The target is the molybdopterin synthase sulfur carrier subunit from Caldilineaceae.

Target sequence: MEVRVRLFATLRQQAGWSQQPLTLPDGATLRDALAEIDRQYPALSIGTRTFYAAVNQEYAKGEQLLRDGDEVAIFPPVSGGGIDERMTRWQDDGTAG

Starting minibinder sequence: MSMADLSPQQLTALLKFLFYIDGKVKGEPDFFNDEEAFKKKAREMFKDDERLLKVVLSAYKDLKEIMKKYKDEDKAMSKIYDAIMKKLDQ

This is the structural model for those sequences.
Amino acid sequence: MEVRVRLFATLRQQAGWSQQPLTLPDGATLRDALAEIDRQYPALSIGTRTFYAAVNQEYAKGEQLLRDGDEVAIFPPVSGGGIDERMTRWQDDGTAG
Amino acid sequence: MSMADLSPQQLTALLKFLFYIDGKVKGEPDFFNDEEAFKKKAREMFKDDERLLKVVLSAYKDLKEIMKKYKDEDKAMSKIYDAIMKKLDQ
């Protein structure tokens, strides 16, 4: 099946695109889509960061089943909203290697 | 308040609004010069949530200034995202 991936905010700048198609096995979940995005676009660091996601413009969790033609949107977290409030320390550590 | 404090219904409403705004940034940037159209849409999309409505309305002036300052659509949307989240955190 095929879904459309849409990125918001700084993710667009990091990836260099705002939308791309993504091919997934039938029966794939949102978590499977995020793992595949991380594999194809490792610069986004999807697998190591907390994100919010929407499926067809509704907030969704990793367990949600995807269907052919779905839109998956990814939003970065905002600092001060989670356990780690210091986004700059994250980003510095992620760039230095 | 942050996105992590929002219910699933509140997150959906906020994300739908961000989708709507992104479409306006790309397709109808003059929308941000019409304060009454902005307020009308915000009241429509957040009619059941006075708290989120107040956050979004409080961001209008920042969004208008961002659209004047940044001509690159993706950069403008990134700044808009940050401005709304900053108001949410207040």

All structures and binding effects here are predictions, not measurements, and may be mistaken.

## Trial 1: Ser78

With p.Ser78Asn included, the binder is predicted to track the starting design closely. In binder helix 5, Ser78 rests against target Ala9. The longer asparagine keeps that contact, reaches target Thr10, and hydrogen bonds to the target's Thr10 backbone and Gln13. These bonds may do little more than replace bonds to water. The starting design remains the reference, meaning the best design so far, on which each trial builds.

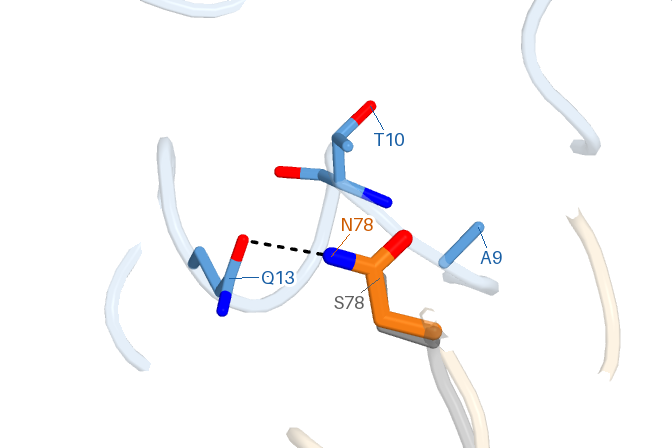
Replacement p.Ser78Asn, with the old side chain in gray, the new one in orange, and target Ala9, Thr10 and Gln13 in blue. Throughout, dashed lines are the polar contacts of just the one model drawn; the text counts only contacts that most of the models share.

## Trial 2: Lys16, Lys26 and Met85

The variant with p.Lys16Ile, p.Lys26Arg and p.Met85Phe looks, in prediction, like a far worse binder than the reference. In binder helix 1, Lys16 lies against target Gln57, and Lys26 sits near the like charges of target Arg6 and Arg12. Met85, in binder helix 5, touches target Val78. The variant cannot be placed reliably on the target, so its contacts are unknown and no single replacement can be blamed. All three are dropped.

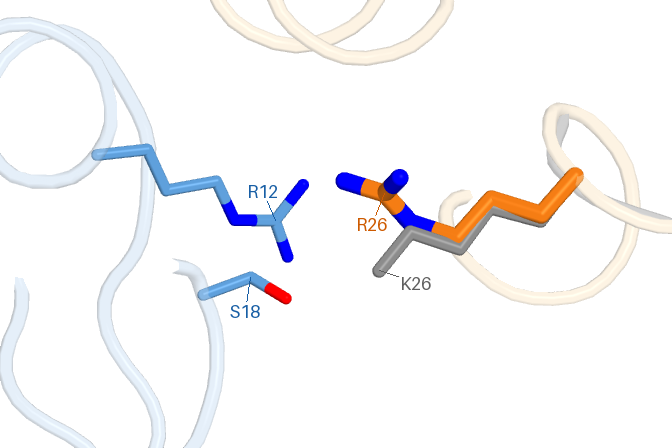
Replacement p.Lys26Arg near target Arg12 and Ser18, with the variant laid onto the reference pose.

## Trial 3: Leu11, Asp22 and Asp74

Together, p.Leu11Ile, p.Asp22Asn and p.Asp74Glu are expected to make the design bind far worse. In the reference, binder Leu11 nestles against target Tyr52 and Tyr59. Binder Asp22 forms salt bridges with target Arg6 and Arg12, and binder Asp74 also pairs with that Arg12. Removing a negative charge beside two arginines is plausibly costly, but the variant has no trustworthy pose and the three effects cannot be separated. The reference stands.

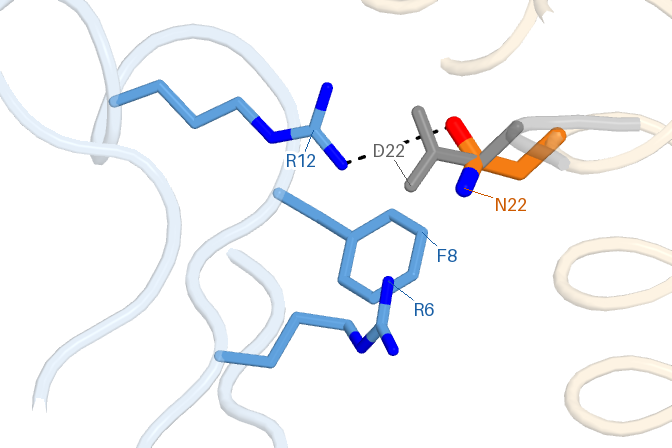
Replacement p.Asp22Asn with target Arg6, Phe8 and Arg12.

## Trial 4: Leu15, Lys16 and Ser78

The combination of p.Leu15Phe, p.Lys16Arg and p.Ser78Asn is predicted to favor complex formation. In helix 1, binder Leu15 touches target Tyr59 and Phe75, and the broader phenylalanine ring also reaches target Tyr52. Binder Arg16 keeps lysine's contact with target Gln57, adding a hydrogen bond to its backbone and a salt bridge with target Glu58. Binder Asn78 again bonds to target Gln13.

Since p.Ser78Asn alone makes little difference, the gain probably comes from position 15, position 16 or both. All three replacements pass into the new reference.

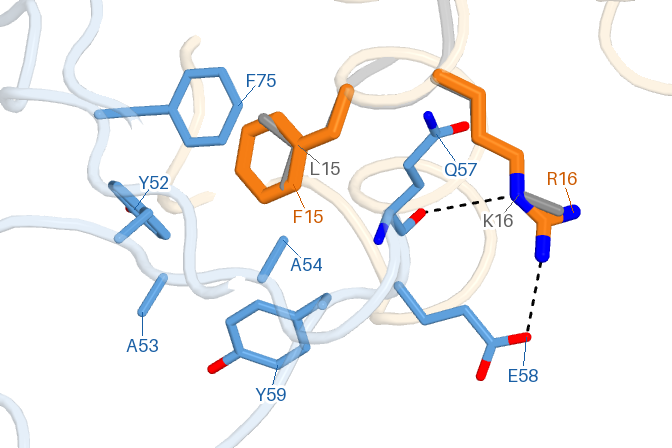
Replacements p.Leu15Phe and p.Lys16Arg among target residues including Tyr52, Gln57, Glu58, Tyr59 and Phe75.

## Trial 5: Leu11

For the p.Leu11Val variant, the computed verdict is strongly detrimental. Binder Leu11 spans target Tyr52 and Tyr59, whereas the shorter valine reaches only Tyr59. The backbone of binder Ala4 also loses its hydrogen bond to target Tyr52, and binder Phe19 loses touch with target Glu71. Leucine's reach and shape seem to help seat the neighboring N-terminal loop. Leu11 is retained.

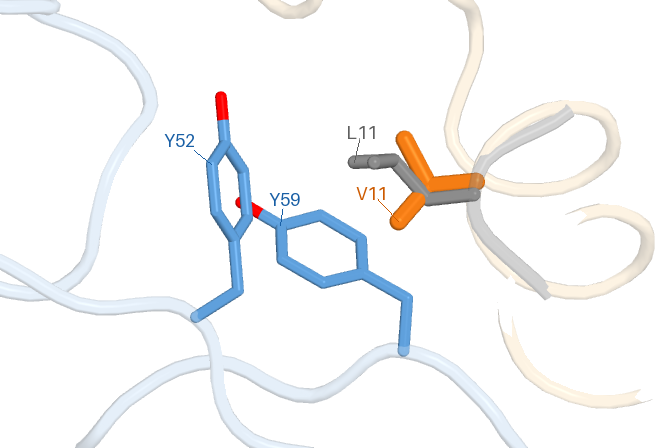
Replacement p.Leu11Val with target Tyr52 and Tyr59.

## Trial 6: Phe19

As long as p.Phe19Ile is included, the binder is expected to outbind the reference. From helix 1, binder Phe19 meets target Arg6, Phe8, Gln57, Glu71, Ala73 and Phe75. Isoleucine gives up Glu71 and Ala73 but keeps the others. Elsewhere, binder Tyr81 gains contact with target Phe8, binder Lys26 hydrogen bonds to target Ser18, and binder Asn78 trades its bond to target Gln13 for packing. A compact, branched side chain may let the surrounding interface settle better. This variant becomes the reference.

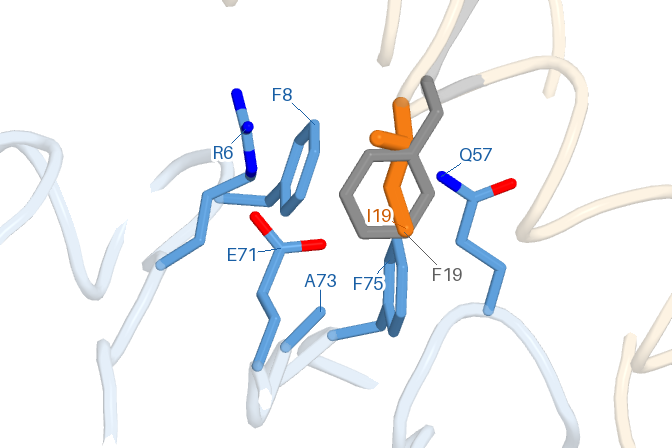
Replacement p.Phe19Ile with target Arg6, Phe8, Gln57, Glu71, Ala73 and Phe75.

## Trial 7: Leu18

The p.Leu18Phe variant, as modelled, looks like a worse binder than the reference. Either side chain at this helix 1 position leans on target Phe75, so the ring finds no new partner. Meanwhile, binder Asn78 parts from target Gln13 and binder Tyr81 from target Phe8, suggesting that the added bulk disturbs the seating of helix 5. Leu18 stays.

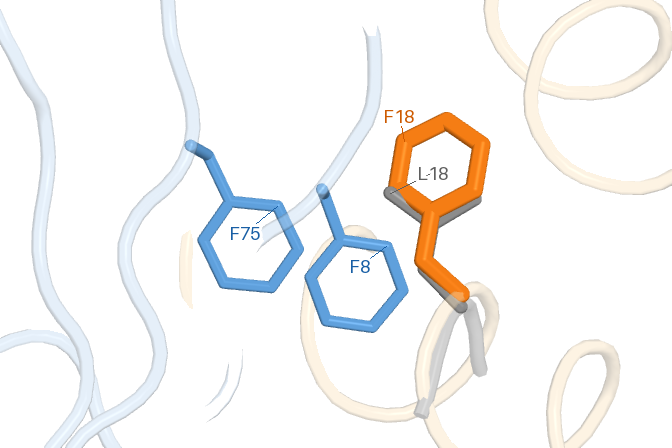
Replacement p.Leu18Phe with target Phe8 and Phe75.

## Trial 8: Leu18, Asn78 and Asp82

With p.Leu18Ile, p.Asn78Asp and p.Asp82Phe, the design is predicted to bind much as the reference does. Binder Ile18 adds target Phe8 to the existing Phe75 contact. Binder Asp78 leaves target Ala9 but forms a salt bridge with target Arg12 and a hydrogen bond to target Gln13. Binder Phe82 covers target Ala9 and Val78, where aspartate has no lasting contact.

Binder Lys26 is no longer close to the target arginines, but binder Asp22 loses its bridge to target Arg12. Gains and losses may cancel, and none of the replacements is kept.

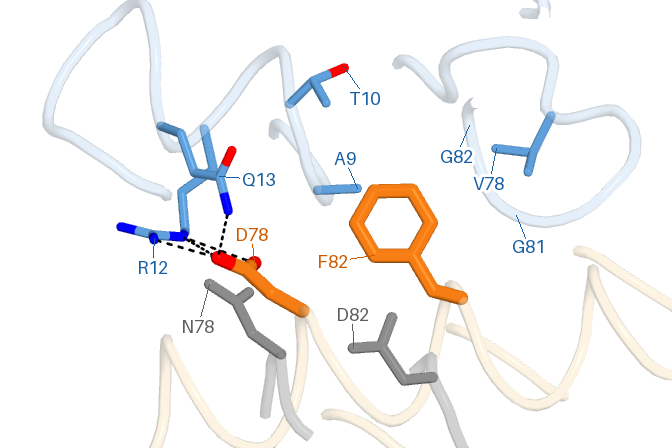
Replacements p.Asn78Asp and p.Asp82Phe among target residues including Ala9, Arg12, Gln13 and Val78.

## Trial 9: Ile80

By prediction, p.Ile80Ala likely leaves complex formation unaffected. Neither isoleucine nor alanine at this helix 5 position makes consistent contact with the target, which probably explains why trimming the side chain matters so little. The reference is unchanged.

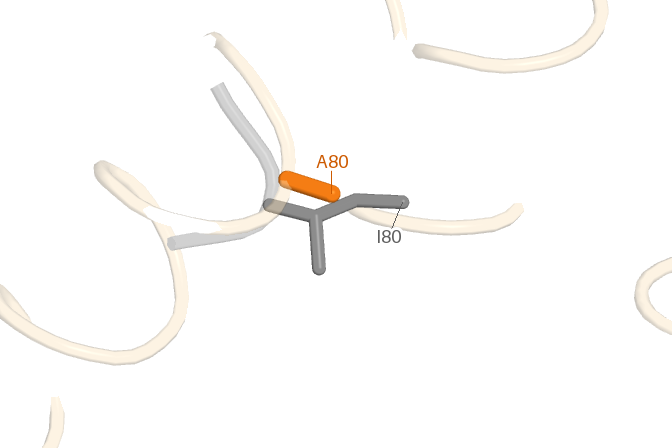
Replacement p.Ile80Ala, with no target residue close enough to be drawn.

## Trial 10: Asp82

For the p.Asp82Asn variant, the computed verdict is inconsequential. The replacement removes a negative charge from helix 5, but neither residue has a regular partner on the target. Nearby, binder Asn78 switches from packing against target Gln13 to hydrogen bonding with it, to no evident advantage. Asp82 remains.

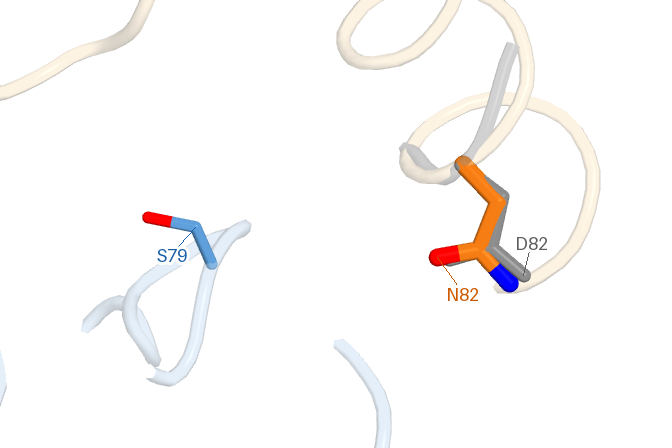
Replacement p.Asp82Asn with target Ser79.

## Trial 11: Gly23

With p.Gly23Glu included, the binder is predicted to outbind the reference. Gly23, in binder helix 1, has no side chain and no sustained target contact. Glutamate reaches target Arg6 and forms a salt bridge. Binder Lys26 loses its hydrogen bond to target Ser18 but also ceases to crowd the positive charge of target Arg12. Better charge matching with this basic patch is the likely reason, and Glu23 joins the reference.

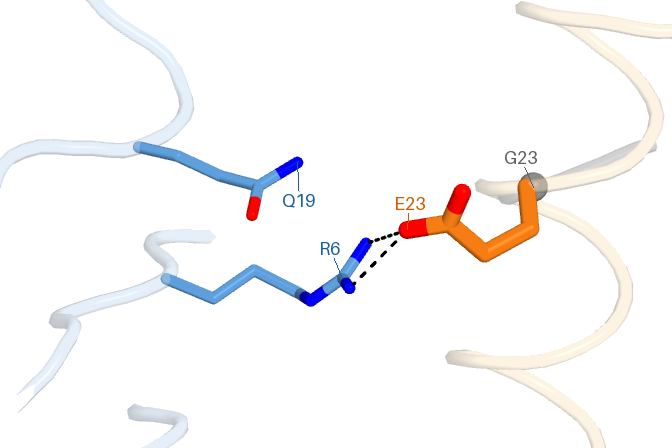
Replacement p.Gly23Glu with target Arg6 and Gln19.

## Trial 12: Tyr81

The p.Tyr81Leu variant looks, in the model, like a far worse binder than the reference. From helix 5, binder Tyr81 lies against target Phe8, Ala9 and Phe75 and hydrogen bonds to the backbone of target Pro76. Leucine, lacking both ring and hydroxyl, only grazes Ala9 and Pro76. Binder Ile19 also loses target Arg6, and binder Asn78 loses target Gln13. Tyrosine appears to anchor this helix, and it is kept.

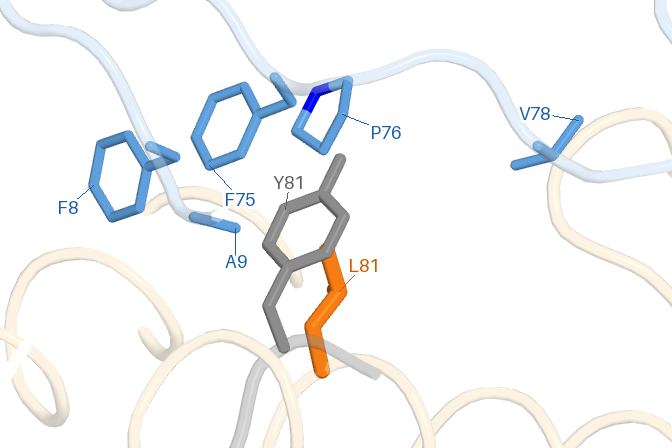
Replacement p.Tyr81Leu with target Phe8, Ala9, Phe75, Pro76 and Val78.

## Trial 13: Pro8, Leu11 and Asp22

Together, p.Pro8Lys, p.Leu11Thr and p.Asp22Glu are expected to make the design bind much worse. Binder Pro8 sits against target Tyr59, which lysine merely brushes. Binder Thr11, like valine earlier, holds target Tyr59 but loses Tyr52, and the backbone bond from binder Ala4 disappears again.

Binder Glu22 keeps the bridges to target Arg6 and Arg12 but leaves target Phe8, while binder Glu23 loses its bridge to Arg6. The resemblance to trial 5 makes position 11 a suspect, though any of the three could contribute. None is carried forward.

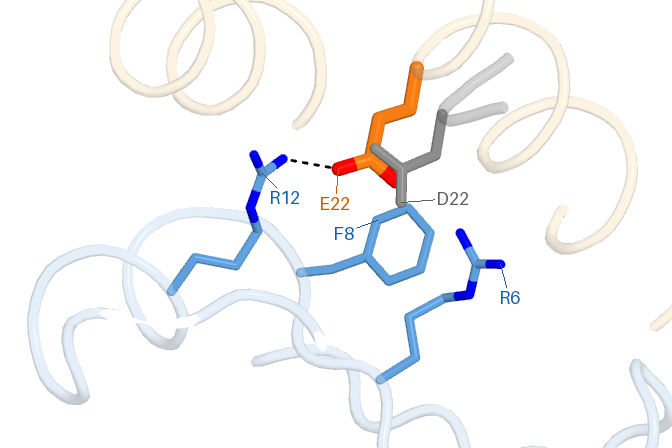
Replacement p.Asp22Glu with target Arg6, Phe8 and Arg12.

## Trial 14: Phe15

Replacement p.Phe15Leu is predicted to strongly disfavor complex formation. In the reference, binder Phe15 fits among target Tyr52, Ala54, Tyr59 and Phe75. Leucine makes only glancing contact with target Gln57, Tyr59 and Phe75, the binder shifts, and its Ile19 parts from target Arg6. This reversal isolates one replacement from trial 4 and suggests that the ring is needed to fill the aromatic patch in the present design. Phe15 stays.

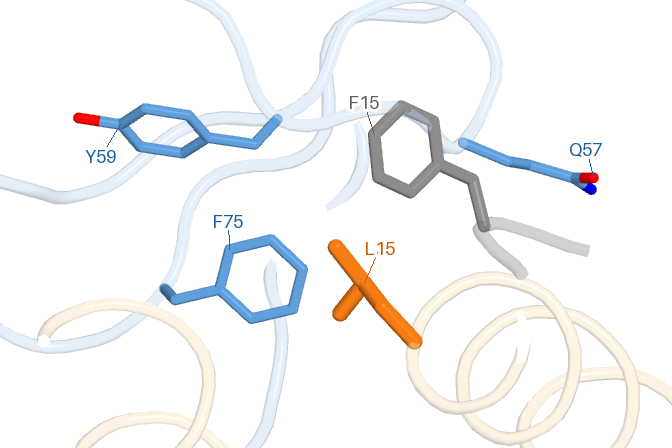
Replacement p.Phe15Leu with target Gln57, Tyr59 and Phe75, the old binder laid onto the new pose.

## Trial 15: Ile19

For the p.Ile19Met variant, the computed verdict is severely detrimental. Methionine touches target Arg6, Phe8, Gln57 and Phe75 just as isoleucine does, and its backbone adds a hydrogen bond to Arg6. However, binder Phe15 loses target Ala54, binder Asn78 loses target Gln13, and binder Lys26 again approaches target Arg12. These changes hardly explain so large a drop, although a flexible chain may fit less precisely than isoleucine. Ile19 is retained.

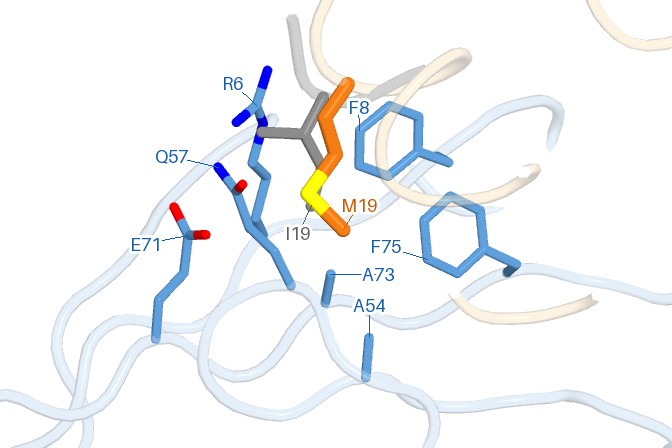
Replacement p.Ile19Met among target residues including Arg6, Phe8, Ala54, Gln57 and Phe75.

## Trial 16: Ile19, Asp74 and Tyr81

As long as p.Ile19Met, p.Asp74Pro and p.Tyr81Gln are included, the binder is expected to fall far short of the reference. Binder Met19 lacks isoleucine's contact with target Arg6. Binder Pro74 touches target Gln13 but forfeits the salt bridge with target Arg12. Binder Gln81 preserves the hydrogen bond to target Pro76 while losing the ring's contacts with target Phe8, Ala9 and Phe75.

The binder moves, and its N-terminal region sheds contacts with target Tyr52 and Tyr59. Because p.Ile19Met is very damaging alone, the cost of the other two is uncertain. All are discarded.

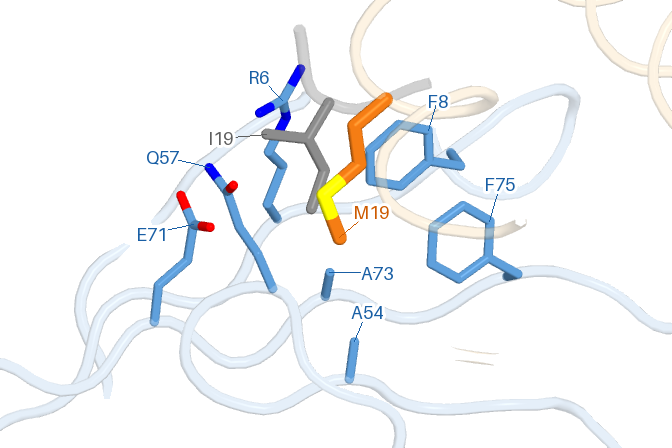
Replacement p.Ile19Met in the combined variant, among target residues including Arg6, Phe8, Gln57 and Phe75.

## Trial 17: Asn78

The p.Asn78Trp variant looks, in prediction, like neither a better nor a worse binder than the reference. Binder Asn78 touches target Ala9 and Gln13 and bonds to the Ala9 backbone. Tryptophan gives up that bond, keeps both contacts and extends to target Thr10. Binder Lys26 regains its bond to target Ser18 along with its closeness to target Arg12. Position 78 seems to have room for bulk without rewarding it, and Asn78 stays.

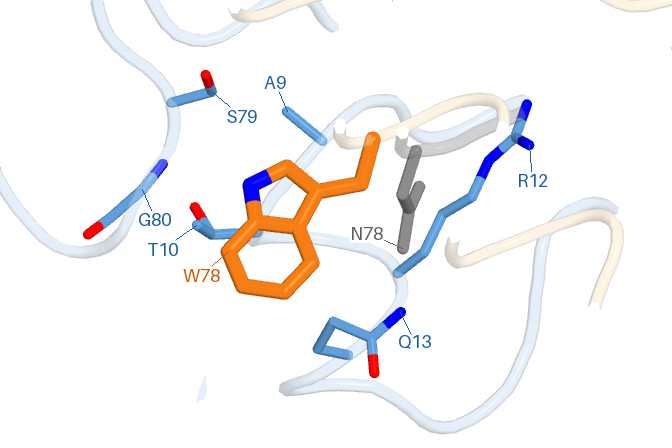
Replacement p.Asn78Trp among target residues including Ala9, Thr10, Arg12 and Gln13.

## What this target wants from a binder

The best design overall comes from trial 11 and is predicted to bind far better than the start. It carries p.Leu15Phe, p.Lys16Arg, p.Phe19Ile, p.Gly23Glu and p.Ser78Asn, and its interface is modelled with confidence.

Final sequence: MSMADLSPQQLTALFRFLIYIDEKVKGEPDFFNDEEAFKKKAREMFKDDERLLKVVLSAYKDLKEIMKKYKDEDKAMNKIYDAIMKKLDQ

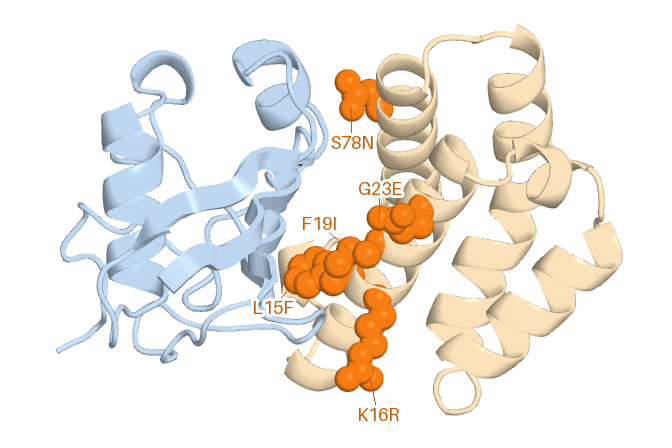
The whole final complex, with the target in pale blue, the binder in pale orange and side chains that differ from the start as orange spheres.

The predictions favor closely fitted hydrophobic side chains over the target's Phe8, Tyr52, Tyr59 and Phe75. On binder helix 1, that means leucine at 11 to span both tyrosines, phenylalanine at 15, an aliphatic residue at 18 and compact isoleucine at 19. On helix 5, binder Tyr81 supplies both aromatic packing and a hydrogen bond to the target backbone.

Around this core, the predictions favor complementary charge. Binder Asp22, Glu23 and Asp74 face target Arg6 and Arg12, while binder Arg16 pairs with target Glu58. Only Glu23 is tested alone, so it has the firmest support of these.

The predictions argue against shortening binder Leu11, replacing the rings at 15 or 81 with leucine, and placing phenylalanine at 18 or methionine at 19. Changes to binder Asp22 and Asp74 also deserve caution, although they appear only in combinations. Binder positions 78, 80 and 82 tolerate the replacements tried with little predicted effect, even when new contacts form, so the fit of the core deserves attention first.